# Editing a minibinder against an Arcobacter YchJ-like protein

Target, a YchJ-like middle NTF2-like domain-containing protein from Arcobacter, or possibly one domain of it: MAYNEHAACPCGSKKSYKNCCKIFHEGKYPQTAVELMKSRFSAFVVGNIDYIISTTHEDNIEYSENKSKWREDLQNVISSNDFYSLEILDFIDGKEESYVTFKVGIKQRGLDVSFTEKSKFLKIDGKWLYRSGEFLDD

Starting binder, 64 residues: QITEKELRRAIRELYREYRRRREEEKKQGLDDDGFSFLSGFQKAFEELLDIVLEERERERRRSQ

The predicted pose of the binder on its target:
């Protein structure tokens, strides 16, 4: 992981990466779906593929049993895109099921391909996992 | 001339199509190790961007 840990955390919290999402990447469990979603966005920016995989619910359409292929695909996503911003628009916190609506700023090859997503998260054995996402119209 | 708003809409429709295909595959137990959602969607996404970039290049040449 070559990301400067003293740089601003990609999630937009105004803390350094070291004092923000790196804590979750190093083993602390997010206590809310919003924390999980922010830490997953940061993982795409810093290239922490194992975190992305380990926080994906097995019923997610993105989940793959072929871990080596999944790692390769994630590496290609990360290397091909500039994830430049994250904005939380809304959230619904439940005990075992939560939703977060957010906008991701992304560029690829000079084209702005940003999206807004409403994501569903499930708490399984005390851990929040990314279950599914739905793109919202602009 | 394809706008960024039109591009983003096309990407959303592409994702929804790939999600629908993947959900159907999982219902039928067709979990192919050689084909992941990410592989299929990323390839189609990049082909869409190629089309947009080629169109912008053609229009740039015509305005010279």

The binder meets the target with two helices joined by a loop. Helix 1 runs past the target's L111 to S114, its F135 and acidic D137 and D138, and its I61. The loop and the start of helix 2 lie near the target's E62, K69 and D73, while the rest of helix 2 covers a target loop bearing Q108, R109 and L111.

Every structure and every effect on binding described here comes from computation, not experiment. Each mutant is made from the incumbent, the best design so far, and compared with it.

## 1. What does E to N at position 46 do?

The mutant ranks better and becomes the incumbent. This helix 2 position keeps its backbone hydrogen bond to the target's R109, and asparagine adds a hydrogen bond to the target's Q108. The shorter, neutral amide seems a better partner for that glutamine.

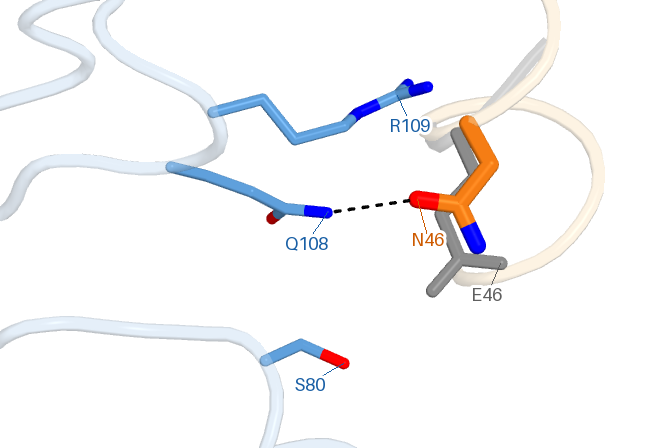
E to N at position 46 beside target S80, Q108 and R109, with the old side chain gray, the new one orange and target residues blue. These views use one predicted model apiece and draw its polar contacts as dashes; a bond that most other predictions lack is treated as absent in the text.

## 2. How does G to D at position 34 fare?

Predicted affinity is about the same, so the incumbent stays. The loop glycine only grazes the target's Y63 and S64, and aspartate brushes its N66 and K69 just as lightly. Binder R22 loses its hydrogen bond to the backbone of target I61, at no evident net cost.

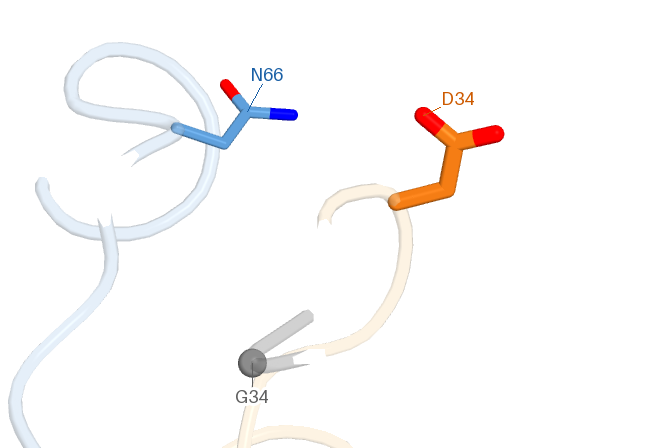
G to D at position 34 near target N66, with the old binder laid onto the new pose.

## 3. What follows from R to F at position 12 and L to G at position 49?

The mutant scores far below the incumbent and cannot be placed reliably on the target. In the incumbent, R12 of helix 1 forms salt bridges with target D137 and D138, while L49 of helix 2 rests against target Q108, R109 and L111. Phenylalanine removes the charge, and glycine removes the packing and tends to loosen helices, so either edit could be responsible.

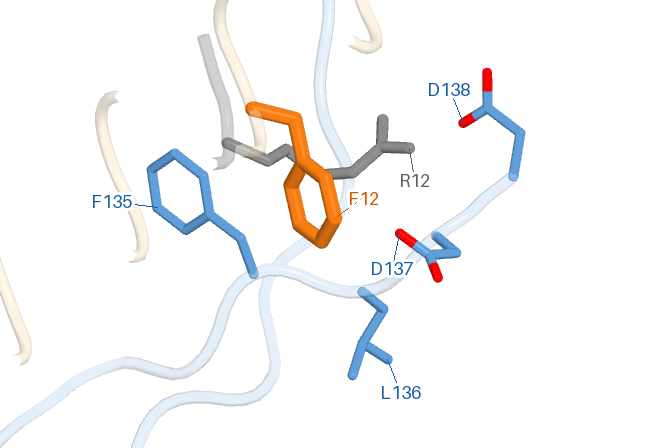
R to F at position 12, with target F135, L136, D137 and D138.

## 4. What about K to L at position 26?

The ranking hardly moves, and the edit is not kept. K26 in helix 1 donates a hydrogen bond to the backbone of target N60, whereas leucine finds no lasting partner. The bond from binder R22 to target I61 also goes, suggesting that neither bond contributes much in this design.

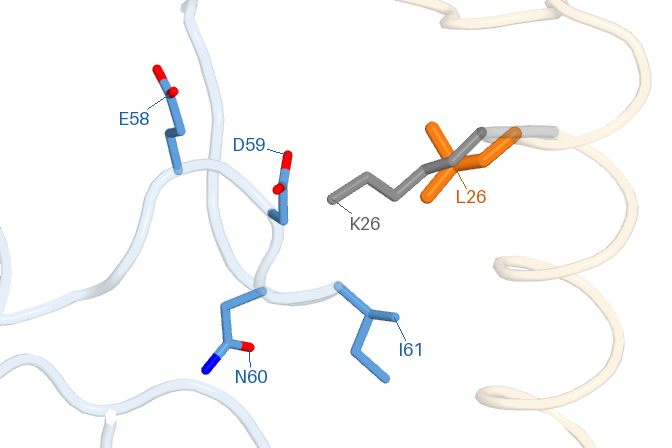
K to L at position 26, with target E58, D59, N60 and I61.

## 5. How do E to Q at position 4 and L to M at position 38 fare?

Predicted affinity falls, so the incumbent stands. Q4 keeps the hydrogen bond to the backbone of target D112 but stops packing against that residue, and nearby binder R8 loses contacts with target D112, V113 and S114. In helix 2, M38 reaches target L74 as well as D73. The loosened start of helix 1 is a plausible cause, though the edits are not separated.

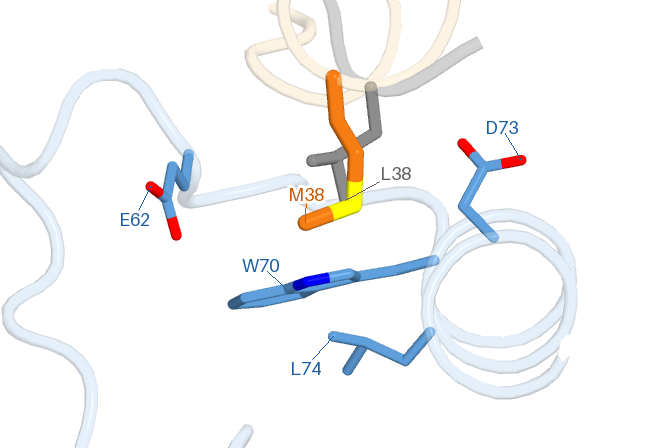
L to M at position 38, with target E62, W70, D73 and L74.

## 6. What happens with L to S at position 7 and R to S at position 16?

The pair ranks far worse, with no dependable bound arrangement. Both edits lie in helix 1, where L7 leans on target L111, and R16 pairs with target D137 and hydrogen bonds to the backbone of target F135. Small, neutral serine probably replaces neither the nonpolar surface nor the long, charged reach.

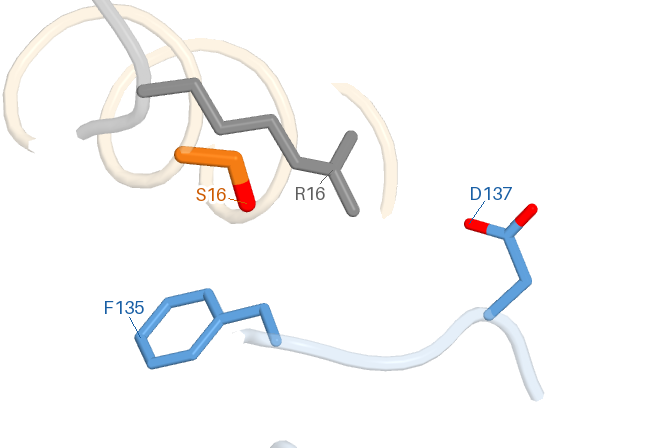
R to S at position 16, with target F135 and D137.

## 7. Where do R to Y at position 12 and L to F at position 53 lead?

Predicted affinity is far lower. Y12 lies against target F135, L136 and D137 but cannot make arginine's salt bridges, while F53 in helix 2 touches target R109 and L111 as leucine does. Binder Y15 gains a hydrogen bond to target G133, but binder E4 and R8 let go of target D112 and V113, respectively. Lost charge pairing is a likely contributor, although the bulk of F53 may also matter.

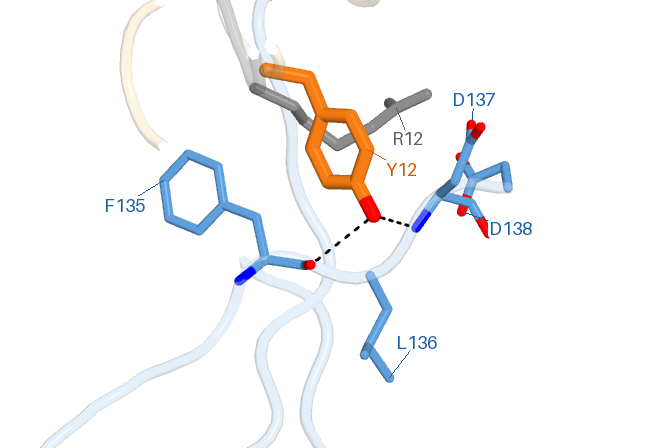
R to Y at position 12, with target F135, L136, D137 and D138.

## 8. What is the effect of D to K at position 32?

The mutant scores about level with the incumbent and is set aside. Neither side chain holds a steady contact with the target from this loop position, which may be why reversing the charge makes so little difference.

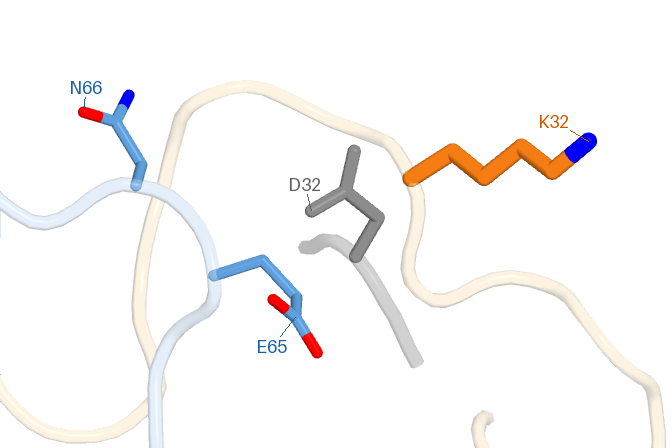
D to K at position 32, with target E65 and N66.

## 9. What comes of Y to V at position 15 and L to M at position 49?

Together they rank worse. V15 still touches target F135, and binder R19 gains contacts, including a salt bridge to target E117. M49 trades target R109 for V113, while binder N46 loses its hydrogen bonds to target Q108 and R109. The losses along helix 2 may outweigh the gains on helix 1, but neither edit can be singled out.

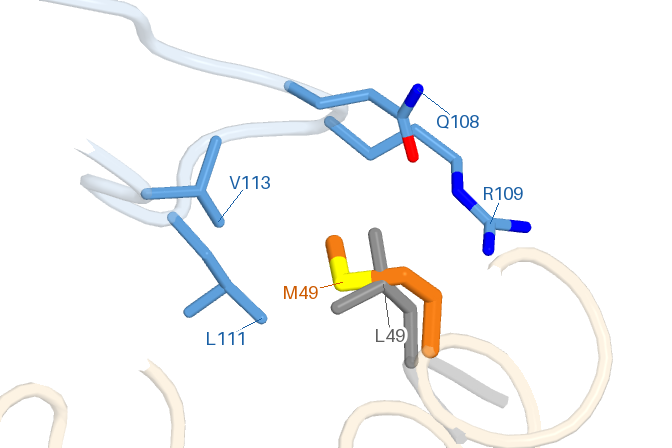
L to M at position 49, with target Q108, R109, L111 and V113.

## 10. How does the design take G to L at position 34 and L to D at position 53?

Predicted affinity falls steeply, and no trustworthy model of the complex emerges. G34 only skims the target, whereas L53 sits against target R109 and L111. Aspartate might seem a match for that arginine, but a charge in place of nonpolar packing is probably costly. Replacing the flexible loop glycine could contribute too.

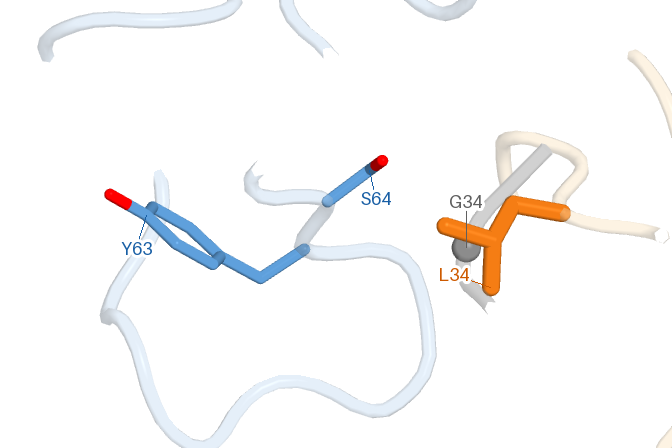
G to L at position 34, with target Y63 and S64.

## 11. What do S to H at position 39 and N to W at position 46 do?

This mutant scores far below the incumbent, and its position on the target is uncertain. Both edits replace compact polar residues in helix 2: S39 hydrogen bonds to target K69 and D73, and N46 to target Q108 and R109. The larger rings may not fit where those bonds form.

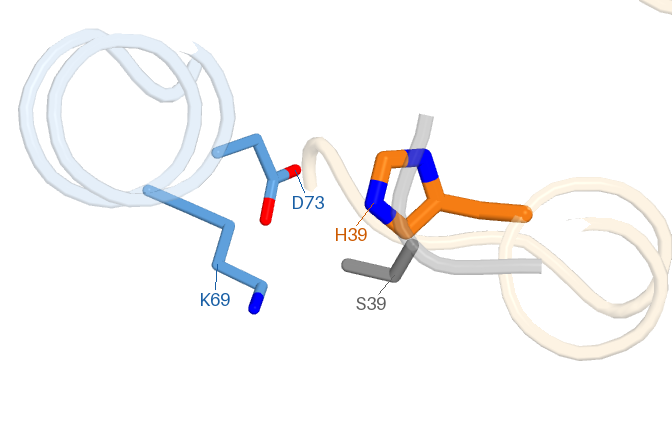
S to H at position 39 near target K69 and D73, with the mutant laid onto the earlier design's pose.

## 12. What about R to N at position 12 with L to Y at position 53?

It ranks far worse and yields no convincing bound structure. Asparagine lacks the charge to pair with target D137 and D138, and tyrosine brings a bulky ring to the spot beside target R109 and L111. Each mutant so far lacking R12 does badly, which points to its salt bridges, though each also carries a helix 2 edit.

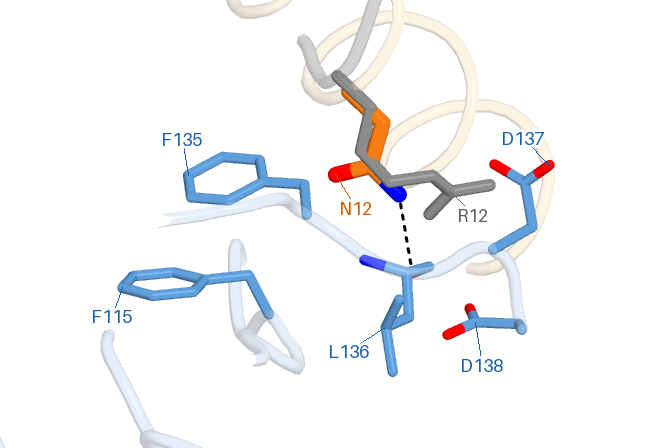
R to N at position 12, with target F115, F135, D137 and D138.

## 13. How do R to L at position 22 and F to Y at position 35 fare?

Predicted affinity is lower, and the incumbent remains. L22 in helix 1 still meets target I61, but its side chain cannot hydrogen bond to that residue's backbone as arginine does. In the loop, F35 rests on target K69, while Y35 has no stable contact. Either loss could explain the result.

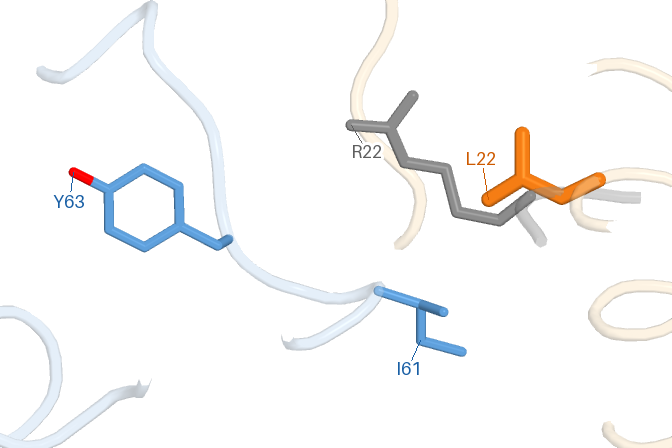
R to L at position 22, with target I61 and Y63.

## 14. What follows from S to T at position 36 and L to V at position 49?

Predicted affinity rises, and both edits join N46 in a new incumbent. S36 has no steady contact in the previous incumbent, whereas T36 nestles against target S64 and K69 and hydrogen bonds to target D73. V49 keeps target Q108 and R109 but gives up L111, while binder E4 and L7 gain packing on target L111 and V113, respectively. A better seated loop, a closer helix 1 or both may account for the gain.

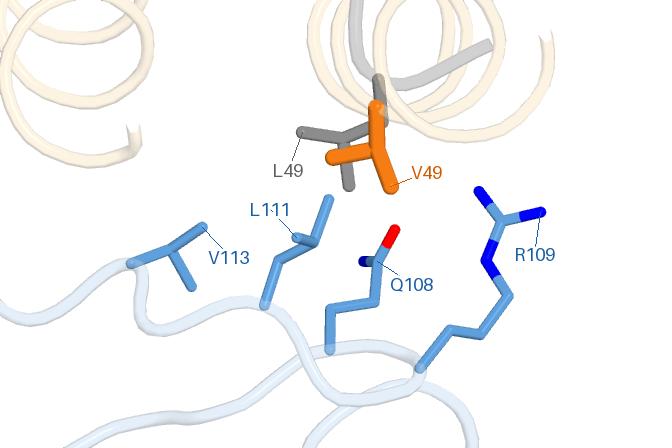
L to V at position 49, with target Q108, R109, L111 and V113.

## 15. What happens with E to L at position 23 and F to K at position 37?

The mutant scores above the incumbent and replaces it. In helix 1, L23 packs against target I61, which glutamate scarcely reaches. Loop residue K37 gives up phenylalanine's hold on target I61 and E62 and only brushes target D73. Binder Y18 now hydrogen bonds to target E62 and binder K26 meets target I61, although binder T36 and S39 lose bonds to target D73. Helix 1 appears to take over the patch that the ring vacates, so the edits may work together.

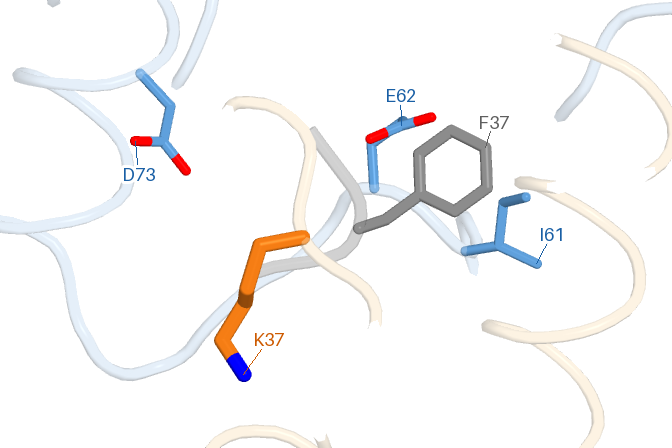
F to K at position 37, with target I61, E62 and D73.

## 16. Where do L to F at position 7 and G to D at position 34 lead?

They rank far worse and are dropped. F7 touches target L111 and V113 as leucine does, but binder E4 and R8 lose their hydrogen bonds to the backbone of target D112. Position 34 has no steady contact either way. Since D34 alone is neutral in an earlier incumbent, the likelier cause is the larger ring displacing the start of helix 1.

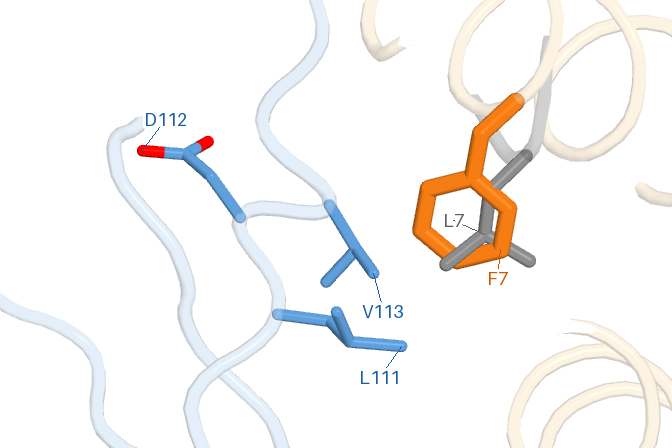
L to F at position 7, with target L111, D112 and V113.

## 17. What comes of R to H at position 19 and K to Y at position 37?

Predicted affinity is much lower. H19 stays against target I61 but lacks arginine's hydrogen bond to the backbone of target G133. Y37 puts a ring back on target I61 and E62, while binder Y18 loses target E62 and binder K26 loses its bond to target Y63. Competition for that patch, histidine's shorter reach or both may outweigh new contacts from binder Y15 and Q42.

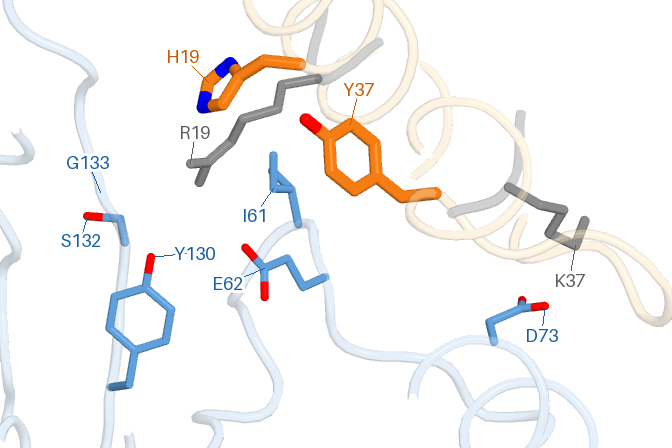
R to H at position 19 and K to Y at position 37, with target residues including I61, E62, D73 and G133.

## 18. What does Y to R at position 15 do?

The mutant scores far below the incumbent and is not kept. Arginine retains tyrosine's contact with target F135, adds target F115 and hydrogen bonds to the backbone of target V113. Binder R16 and R19 gain contacts too, yet binder E4 loses target D112 and binder L7 loses target V113. An unseated start of helix 1 or a charge amid nonpolar residues may be to blame, but the contacts alone do not explain so large a drop.

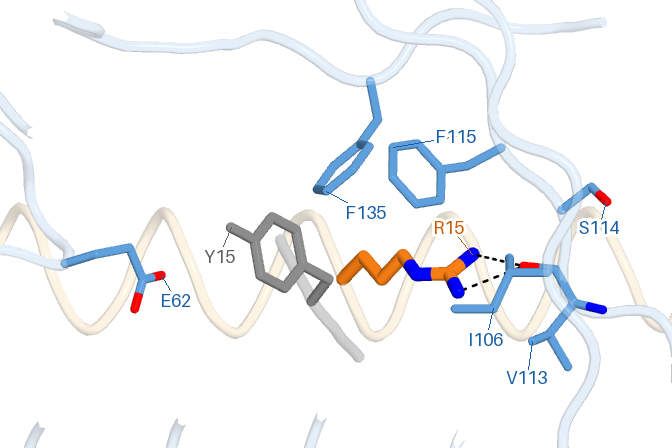
Y to R at position 15, with target residues including V113, F115 and F135.

## Which design ranks best overall?

Mutant 15 does, and its predicted affinity is far higher than that of the starting binder. It carries E to L at position 23, S to T at position 36, F to K at position 37, E to N at position 46 and L to V at position 49, and its interface is modelled with confidence.

Final sequence: QITEKELRRAIRELYREYRRRRLEEKKQGLDDDGFTKLSGFQKAFNELVDIVLEERERERRRSQ

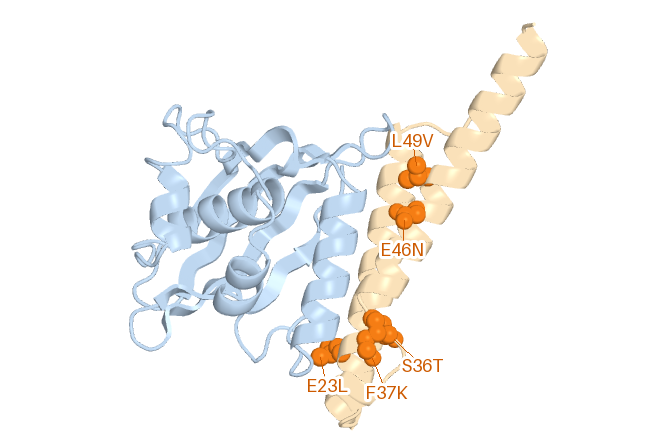
The whole final complex, with the target pale blue, the binder pale orange and the side chains that differ from the start as orange spheres.

## What does this target want from a binder?

On helix 1, the predictions favor arginines at positions 8, 12 and 16 facing the target's D137 and D138. They also favor aliphatic side chains at 7 and 11 over the target's L111 and V113 patch, tyrosine at 15 on its F135, and hydrogen bonds from binder E4 and R8 to its D112 backbone. Further along, binder R19, R22, L23 and K26 gather around target I61, with binder Y18 on target E62.

In the loop and helix 2, the favored design has small polar residues at 36 and 39, asparagine at 46 for target Q108, and aspartate at 50 for target R109. Nonpolar binder F45, V49, V52 and L53 cover the target loop from Q108 to V113. Some of these positions are never edited and many change only in pairs, so their individual roles remain inferences.

The predictions argue against removing the arginines that face the acidic residues, putting a charge at 15 or 53, or introducing rings at 7, 39, 46 or 53. They also disfavor mutants with serine at 7, or glycine or methionine at 49. The single edits at 26, 32 and 34 change little, and extra contacts appear to be a poor trade when the start of helix 1 loses its hold on target D112.